# Antibody Fv variants against a bacterial Knr4/Smi1-like protein

The target is a bacterial Knr4/Smi1-like domain-containing protein.

Target sequence: MKPRGMDYIEKASRKYGGALSLHPPYEGPEDGRVPEELYSVLRVSDGVSETMNAPGGGETEIAWIIYTHEMILRWSSFYNENYGVCGAVFSDDGADCVYILKYDGTVACFDCAYNEEFKTAESLSDFFL

Starting Fv, numbered sequentially along each chain: VH: QVQLLESGAVLARPGTSVKISCKASGFNIKNYVIHWVKQRPGQGLEWIGGNFLYFEMKMYDPKFQGRVTITADTSTSTVFMELSSLRSEDTAVYYCARGLRMIPQYWGQGTLVTVSS VL: DIQMTQSPSSLSASVGDRVTITCKASQDIRDKLSWYQQKPEKAPKSLIYYADRLADGVPSRFSGSGSGTDYTLTISSLQPEDFATYYCLQYRFRPDTFGGGTKVEIK

Here is the predicted structure of the unmutated complex.
Amino acid sequence: MKPRGMDYIEKASRKYGGALSLHPPYEGPEDGRVPEELYSVLRVSDGVSETMNAPGGGETEIAWIIYTHEMILRWSSFYNENYGVCGAVFSDDGADCVYILKYDGTVACFDCAYNEEFKTAESLSDFFL
Amino acid sequence: QVQLLESGAVLARPGTSVKISCKASGFNIKNYVIHWVKQRPGQGLEWIGGNFLYFEMKMYDPKFQGRVTITADTSTSTVFMELSSLRSEDTAVYYCARGLRMIPQYWGQGTLVTVSS
Amino acid sequence: DIQMTQSPSSLSASVGDRVTITCKASQDIRDKLSWYQQKPEKAPKSLIYYADRLADGVPSRFSGSGSGTDYTLTISSLQPEDFATYYCLQYRFRPDTFGGGTKVEIK
Repeated sequence: MKPRGMDYIEKASRKYGGALSLHPPYEGPEDGRVPEELYSVLRVSDGVSETMNAPGGGETEIAWIIYTHEMILRWSSFYNENYGVCGAVFSDDGADCVYILKYDGTVACFDCAYNEEFKTAESLSDFFL
Repeated sequence: QVQLLESGAVLARPGTSVKISCKASGFNIKNYVIHWVKQRPGQGLEWIGGNFLYFEMKMYDPKFQGRVTITADTSTSTVFMELSSLRSEDTAVYYCARGLRMIPQYWGQGTLVTVSS
Repeated sequence: DIQMTQSPSSLSASVGDRVTITCKASQDIRDKLSWYQQKPEKAPKSLIYYADRLADGVPSRFSGSGSGTDYTLTISSLQPEDFATYYCLQYRFRPDTFGGGTKVEIK
């Protein structure tokens, strides 16, 4: 039996073509603003990113499929303070949309270009299908 | 209403520096990326860099890194771009622009910098 | 840096014509592409972002399409006020890079 967080990472890998980078697990205390589903990923990998090789060697993050614990807290605070968005901001589309895991388990998109929030998935599992 | 007002045209000598201001109104400059874009006379657009103050993030095109410094003064709602070691190819109009998150959308009127010996 | 090849570099068309402008990226940019209009001696104006989303206040005769490396701006019925230079911008990879521009002239 594998951890639930590995199931989300494997789904993301299939969706995004398998070019994902994992990070050392988050081992700190849990914050009440972050749903348990996200901790199931963070305890395996503190954020899940897409990277590419830099011209001079090494790797450069080009997208975040799931934010690190710190990023979730910082972006959630930013969108709450500036737009009144509630929930855990855990990812984005690389443009103006951020993805929010609501406390009822649904996933919403907030598009700051139109100042609009709408449901985009019934669960985190469905979001990665 | 979102507005960006840039400082006036500058005539500069080679080897000197110029500092352009971009005064914002209608929004909090902390909460948006402010981009800088260069356009030489008769030429296309070239992205220089941007600054997202809330996250203390600065981004520069490597071609300009080392010669460009982007700063801000939140008390006056003003962003600055300083370009050093000026040369003739730096003669251009320089635009500041506010993005929604990542892309320029609302633009200043542009500042002409002329570098002549 | 990602190369953005924009074509044509210029075109002439009549009022009412359908106009298409293309941008080709040197790598997949996953729809992270915007289009700008610039009239002489004016700042650029945002038209389209995320490949096909109209910016606020942009007439519906403008549309964007494409995916991967190949993107298109379409003006369905050219109007006299559409005389301008058009630029694409990719923003998937830093530094952001503009296409070389397309000058549209109205006959």

All structures and binding outcomes here come from computation, and none has been measured.

## Heavy-chain contacts with the helical face

The first variant combines heavy Y54F and L100A. In the starting design, which serves as parent, Tyr54 rests against target Phe78 and hydrogen-bonds to Glu81, while Leu100 touches target Asp96 and Ala113. Predicted binding drops sharply, and the model finds no reliable placement. Phenylalanine lacks the hydroxyl that could bond to Glu81, a plausible cost, but the two mutations are not separated.

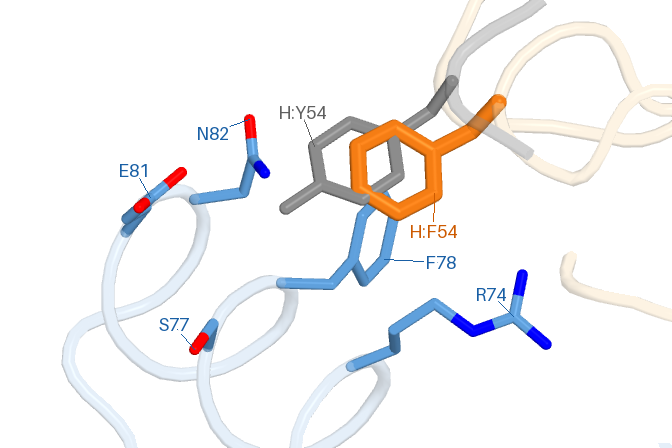
Heavy Y54F near target Phe78 and Glu81, with the old side chain in gray, the new in orange and target residues in blue. Here and below, any dashes link polar atoms that lie close in one sampled model; the discussion ignores those that don't recur across predictions.

Next come heavy F55W and light L54Y. Phe55 lies against target Arg74, Trp75 and Phe78, whereas Leu54 only grazes target Tyr114. The pair probably leaves the binder holding the target far less tightly. The bound arrangement is uncertain, though the larger indole may crowd a site that suits a phenyl ring.

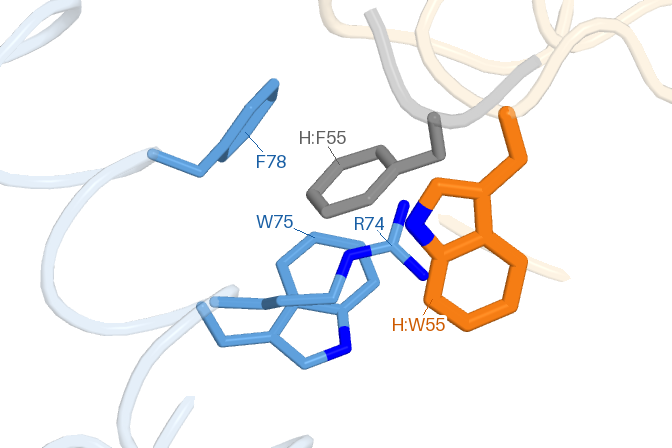
Heavy F55W beside target Arg74, Trp75 and Phe78.

Heavy N31F is paired with light D96S. Asn31 touches target Phe78 and hydrogen-bonds to Asn82; light Asp96 has no stable target contact. After these mutations, the binder is predicted to hold on much more loosely than the parent. No dependable complex emerges. Replacing a small hydrogen-bonding amide with a bulky ring is the more obvious suspect.

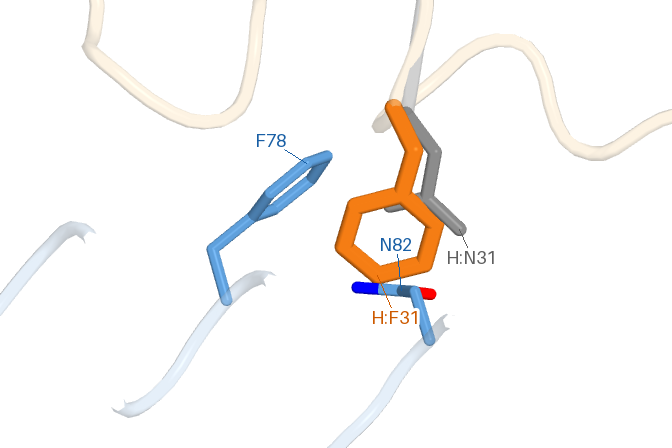
Heavy N31F, overlaid on the parent's pose, near target Phe78 and Asn82.

## CDR-H3 and the acidic loop

Heavy R101M comes with light Y49W. Arg101 forms a salt bridge with target Asp92, hydrogen-bonds to Tyr79 and the Ala95 backbone, and also touches Trp75, Asp96 and Cys112. Framework Tyr49 brushes target Asp96, Ala113 and Tyr114. In the model, these mutations leave binding about as it is, and the parent stays.

Met101 loses the polar bonds but lies against target Trp75, Asp92, Ala95, Asp96 and Val98, while Trp49 meets target Asp96. Nonpolar contact may offset the missing salt bridge.

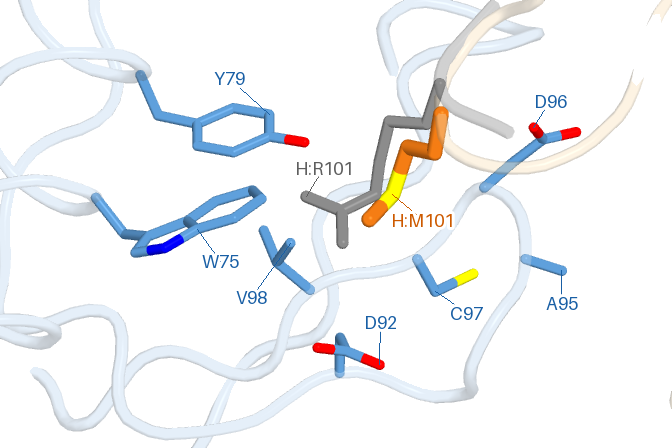
Heavy R101M among target Trp75, Asp92, Ala95, Asp96 and Val98.

Heavy L100A and R101W together replace the leucine beside target Asp96 and Ala113 and the arginine paired with target Asp92. This variant is predicted to engage the target more strongly and becomes the parent.

Trp101 contacts target Trp75, Gly94 and Ala95 and hydrogen-bonds to Asp92, while Ala100 still touches Asp96. The binder shifts: heavy Tyr32 gains a hydrogen bond to target Tyr83, and heavy Met102 a backbone bond to target Gly94, although heavy Phe52, light Lys32 and light Tyr50 each lose a contact. The indole offers both a broad surface and a donor, and the smaller alanine may let the loop resettle. Neither can be credited alone.

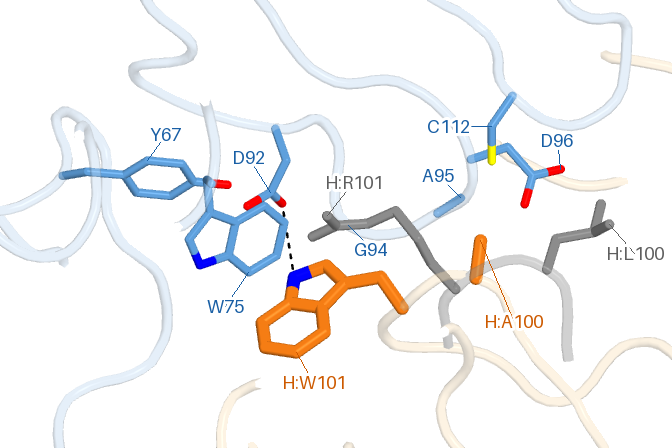
Heavy R101W and L100A with target Trp75, Asp92, Gly94, Ala95 and Asp96.

Heavy E56D and W101K alter a glutamate with no lasting target contact and the tryptophan between target Trp75 and Asp92. Against the target, they make for a worse predicted binder. The model cannot place it with confidence, so the contacts do not reveal which mutation is responsible.

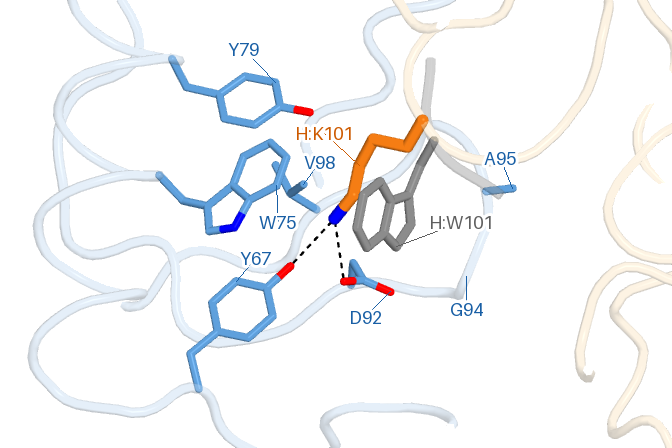
Heavy W101K near target Trp75, Asp92, Gly94 and Ala95.

## CDR-L3 and the heavy-chain loops

Light Y91H and F93R replace rings that touch target Gly94 and Met52, respectively. With both in place, binding falls steeply, according to the model. No trustworthy structure results. Arginine may be a poor partner for the nonpolar methionine, and histidine offers less surface than tyrosine.

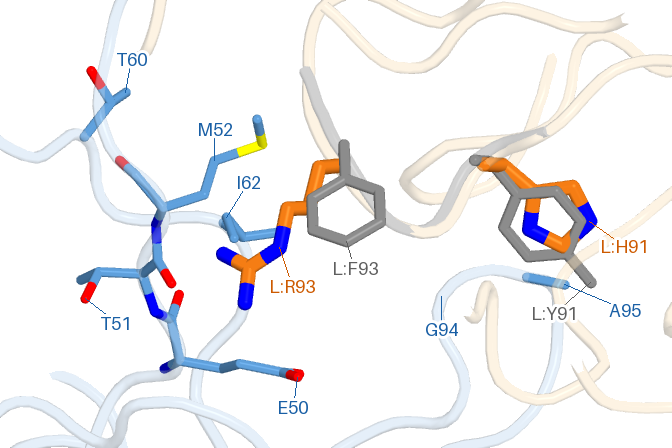
Light Y91H and F93R, overlaid on the parent's pose, near target Met52, Ile62 and Gly94.

Heavy W101R is combined with heavy Q105E. In the parent, Trp101 hydrogen-bonds to target Asp92, and Gln105 to target Asp96. The binder probably grips less tightly as a result.

Arg101 recovers its salt bridge with target Asp92, but Glu105 puts a negative charge close to target Asp96. The bonds from heavy Tyr32 to target Tyr83 and from heavy Met102 to target Gly94 disappear, while some contacts return elsewhere. Repulsion is a likely contributor, though its effect is not isolated.

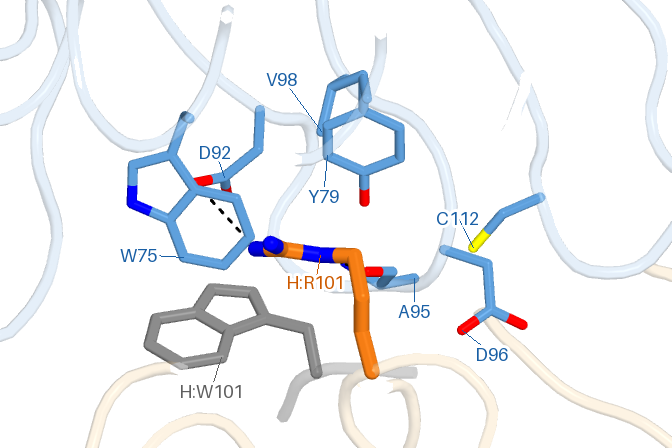
Heavy W101R with target Trp75, Asp92, Ala95 and Asp96.

Heavy Y32M and A100L change the tyrosine bonded to target Tyr83 and the alanine touching target Asp96. Afterward, the computed hold is far looser than the parent's, with no well-defined complex. Methionine cannot reproduce the hydroxyl's bond. Leucine was accommodated in the starting design but may fit less well beside heavy Trp101.

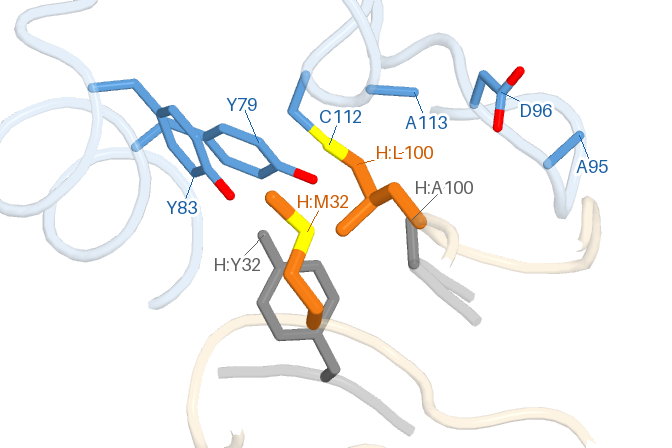
Heavy A100L and Y32M near target Tyr83, Asp96 and Ala113.

Heavy N31W and Y32V replace neighbors that hydrogen-bond to target Asn82 and Tyr83. Together they greatly weaken predicted binding, and the placement is unresolved. Losing both polar partners of this helical stretch is a reasonable explanation, and tryptophan may also be too large at heavy position 31.

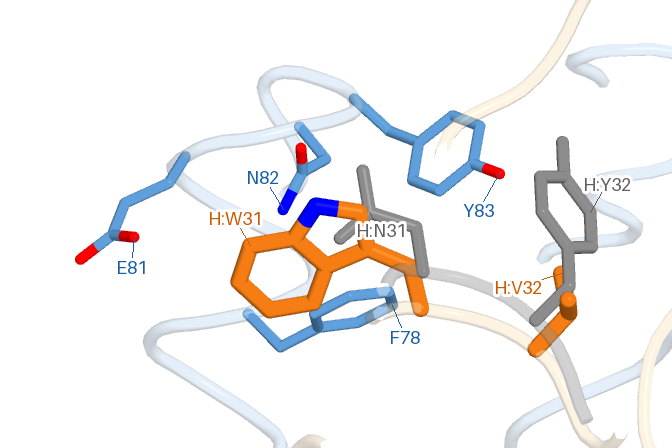
Heavy N31W and Y32V, overlaid on the parent's pose, beside target Phe78, Asn82 and Tyr83.

## Heavy position 101 and its surroundings

Heavy W101S accompanies light R30F. Trp101 covers target Trp75, Gly94 and Ala95; Arg30 forms a salt bridge with target Glu50 and touches Tyr16, bonding to its backbone. The variant is expected to engage the target much less strongly than the parent. It has no convincing bound arrangement. Serine is probably too short to fill the site, and phenylalanine cannot pair with Glu50.

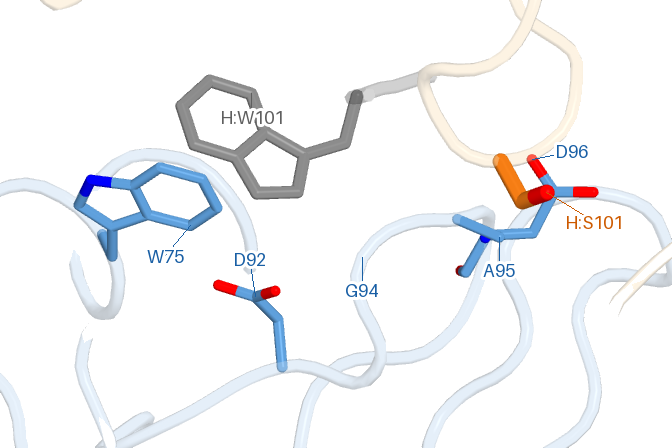
Heavy W101S, overlaid on the parent's pose, near target Trp75, Asp92 and Ala95.

Heavy N31F and W101K remove the amide bonded to target Asn82 and the indole bonded to target Asp92. They make for a far worse binder in the prediction, again without a reliable placement. This echoes the earlier variants with a ring at heavy position 31, although each carries a second mutation.

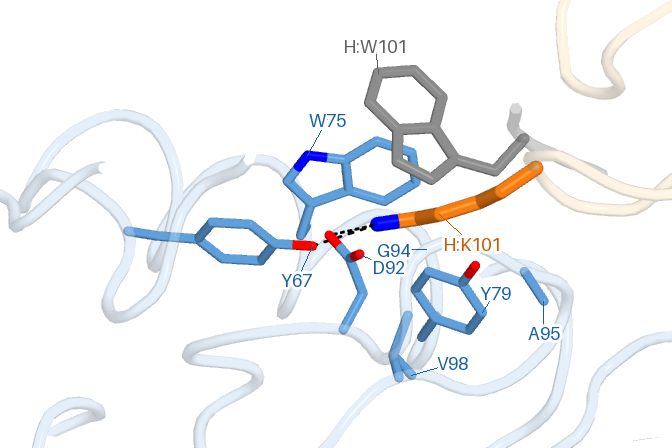
Heavy W101K beside target Trp75, Tyr79 and Asp92.

Heavy W101K is now paired with light D96S. Trp101 sits against target Trp75, Gly94 and Ala95, while light Asp96 makes no persistent target contact. Modelled binding rises greatly, and this variant becomes the parent.

Lys101 forms a salt bridge with target Asp92, touches Trp75 and Ala95, and bonds through its backbone to target Asp96. The binder shifts again. Heavy Phe52 regains target Trp75, heavy Ala100 moves to target Cys112, and the bonds to target Tyr83 and Gly94 are lost. Light Ser96 still has no stable contact, but removing its predecessor's negative charge may help near this acidic surface. Both mutations appear in poorer variants with other partners, so the gain belongs to the combination.

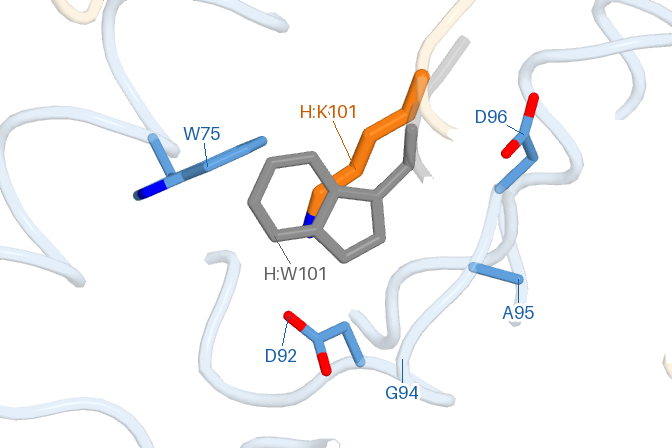
Heavy W101K with target Trp75, Asp92, Ala95 and Asp96.

## Light-chain contacts with the strands

Heavy Y54S is combined with light R53L. Tyr54 meets target Phe78 and Glu81. Arg53 forms salt bridges with target Asp111 and Glu116, touches Tyr114 and bonds to it through the backbone. The pair probably leaves binding much weaker, and the model settles on no clear complex. Serine lacks the ring and its reach, and leucine lacks the charge, so either could be costly.

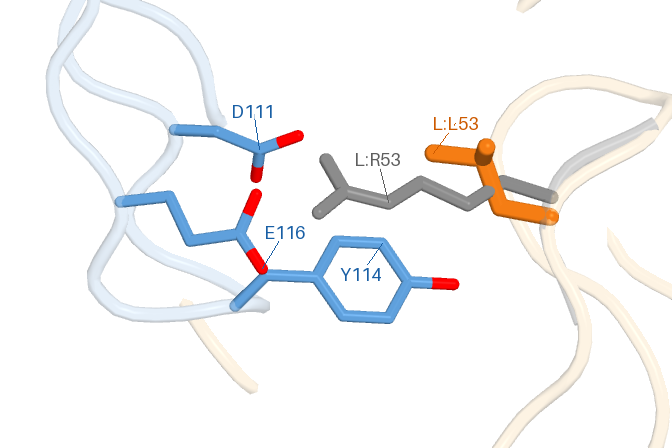
Light R53L, overlaid on the parent's pose, near target Asp111, Tyr114 and Glu116.

Light F93I and R94Y change a ring lying against target Met52 and Ile62 and an arginine that skims target Glu61, Ile62 and Gly94. After these mutations, the binder is predicted to hold more loosely than the parent. Ile93 keeps Met52 but loses Ile62, and Tyr94 finds no stable contact. Reduced nonpolar coverage may explain this, as may the loss of a positive charge near Glu61.

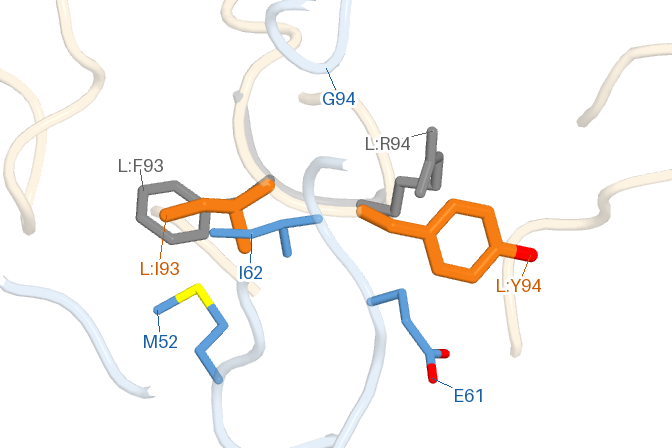
Light F93I and R94Y near target Met52, Glu61 and Ile62.

## What the target wants

The best design carries heavy L100A, heavy R101K and light D96S relative to the start. It is predicted to bind far better, with a confidently modelled interface.

Final sequence: VH: QVQLLESGAVLARPGTSVKISCKASGFNIKNYVIHWVKQRPGQGLEWIGGNFLYFEMKMYDPKFQGRVTITADTSTSTVFMELSSLRSEDTAVYYCARGAKMIPQYWGQGTLVTVSS VL: DIQMTQSPSSLSASVGDRVTITCKASQDIRDKLSWYQQKPEKAPKSLIYYADRLADGVPSRFSGSGSGTDYTLTISSLQPEDFATYYCLQYRFRPSTFGGGTKVEIK

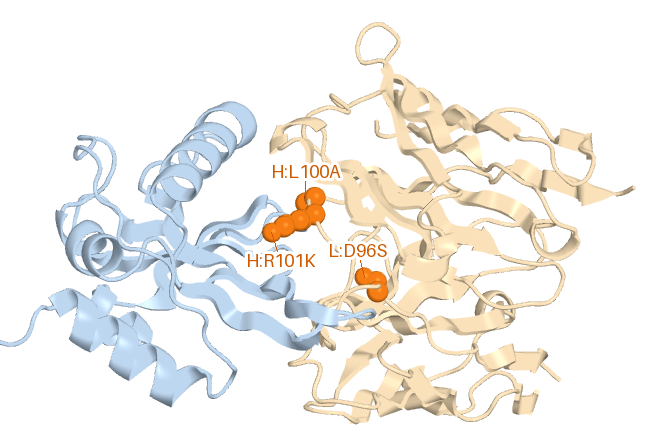
The final complex, with the target in pale blue, the binder in pale orange and side chains that differ from the start as orange spheres.

On the helical face, the predictions favor aromatic heavy Phe52, Tyr54 and Phe55 around target Phe78 and neighboring Trp75, with hydrogen bonds from heavy Tyr54 to target Glu81 and heavy Asn31 to target Asn82. At heavy position 101, they favor a long or broad side chain reaching target Trp75 and Asp92. Lysine does best when accompanied by heavy Ala100 and neutral light Ser96, with the CDR-H3 backbone bonding to target Asp96.

The favored light chain offers positive charges to the target's acids: Arg30 and Arg92 to Glu50, and Arg53 to Asp111 and Glu116. Light Tyr50 bonds to target Asp93 and the nearby backbone, and light Phe93 covers target Met52 and Ile62.

The predictions argue against rings at heavy position 31, tryptophan at heavy 55, losing the tyrosine at heavy 54, an acid at heavy 105, and giving up light Arg30, Arg53 or Phe93. Every variant changes two residues, so each of these single-position preferences remains an inference.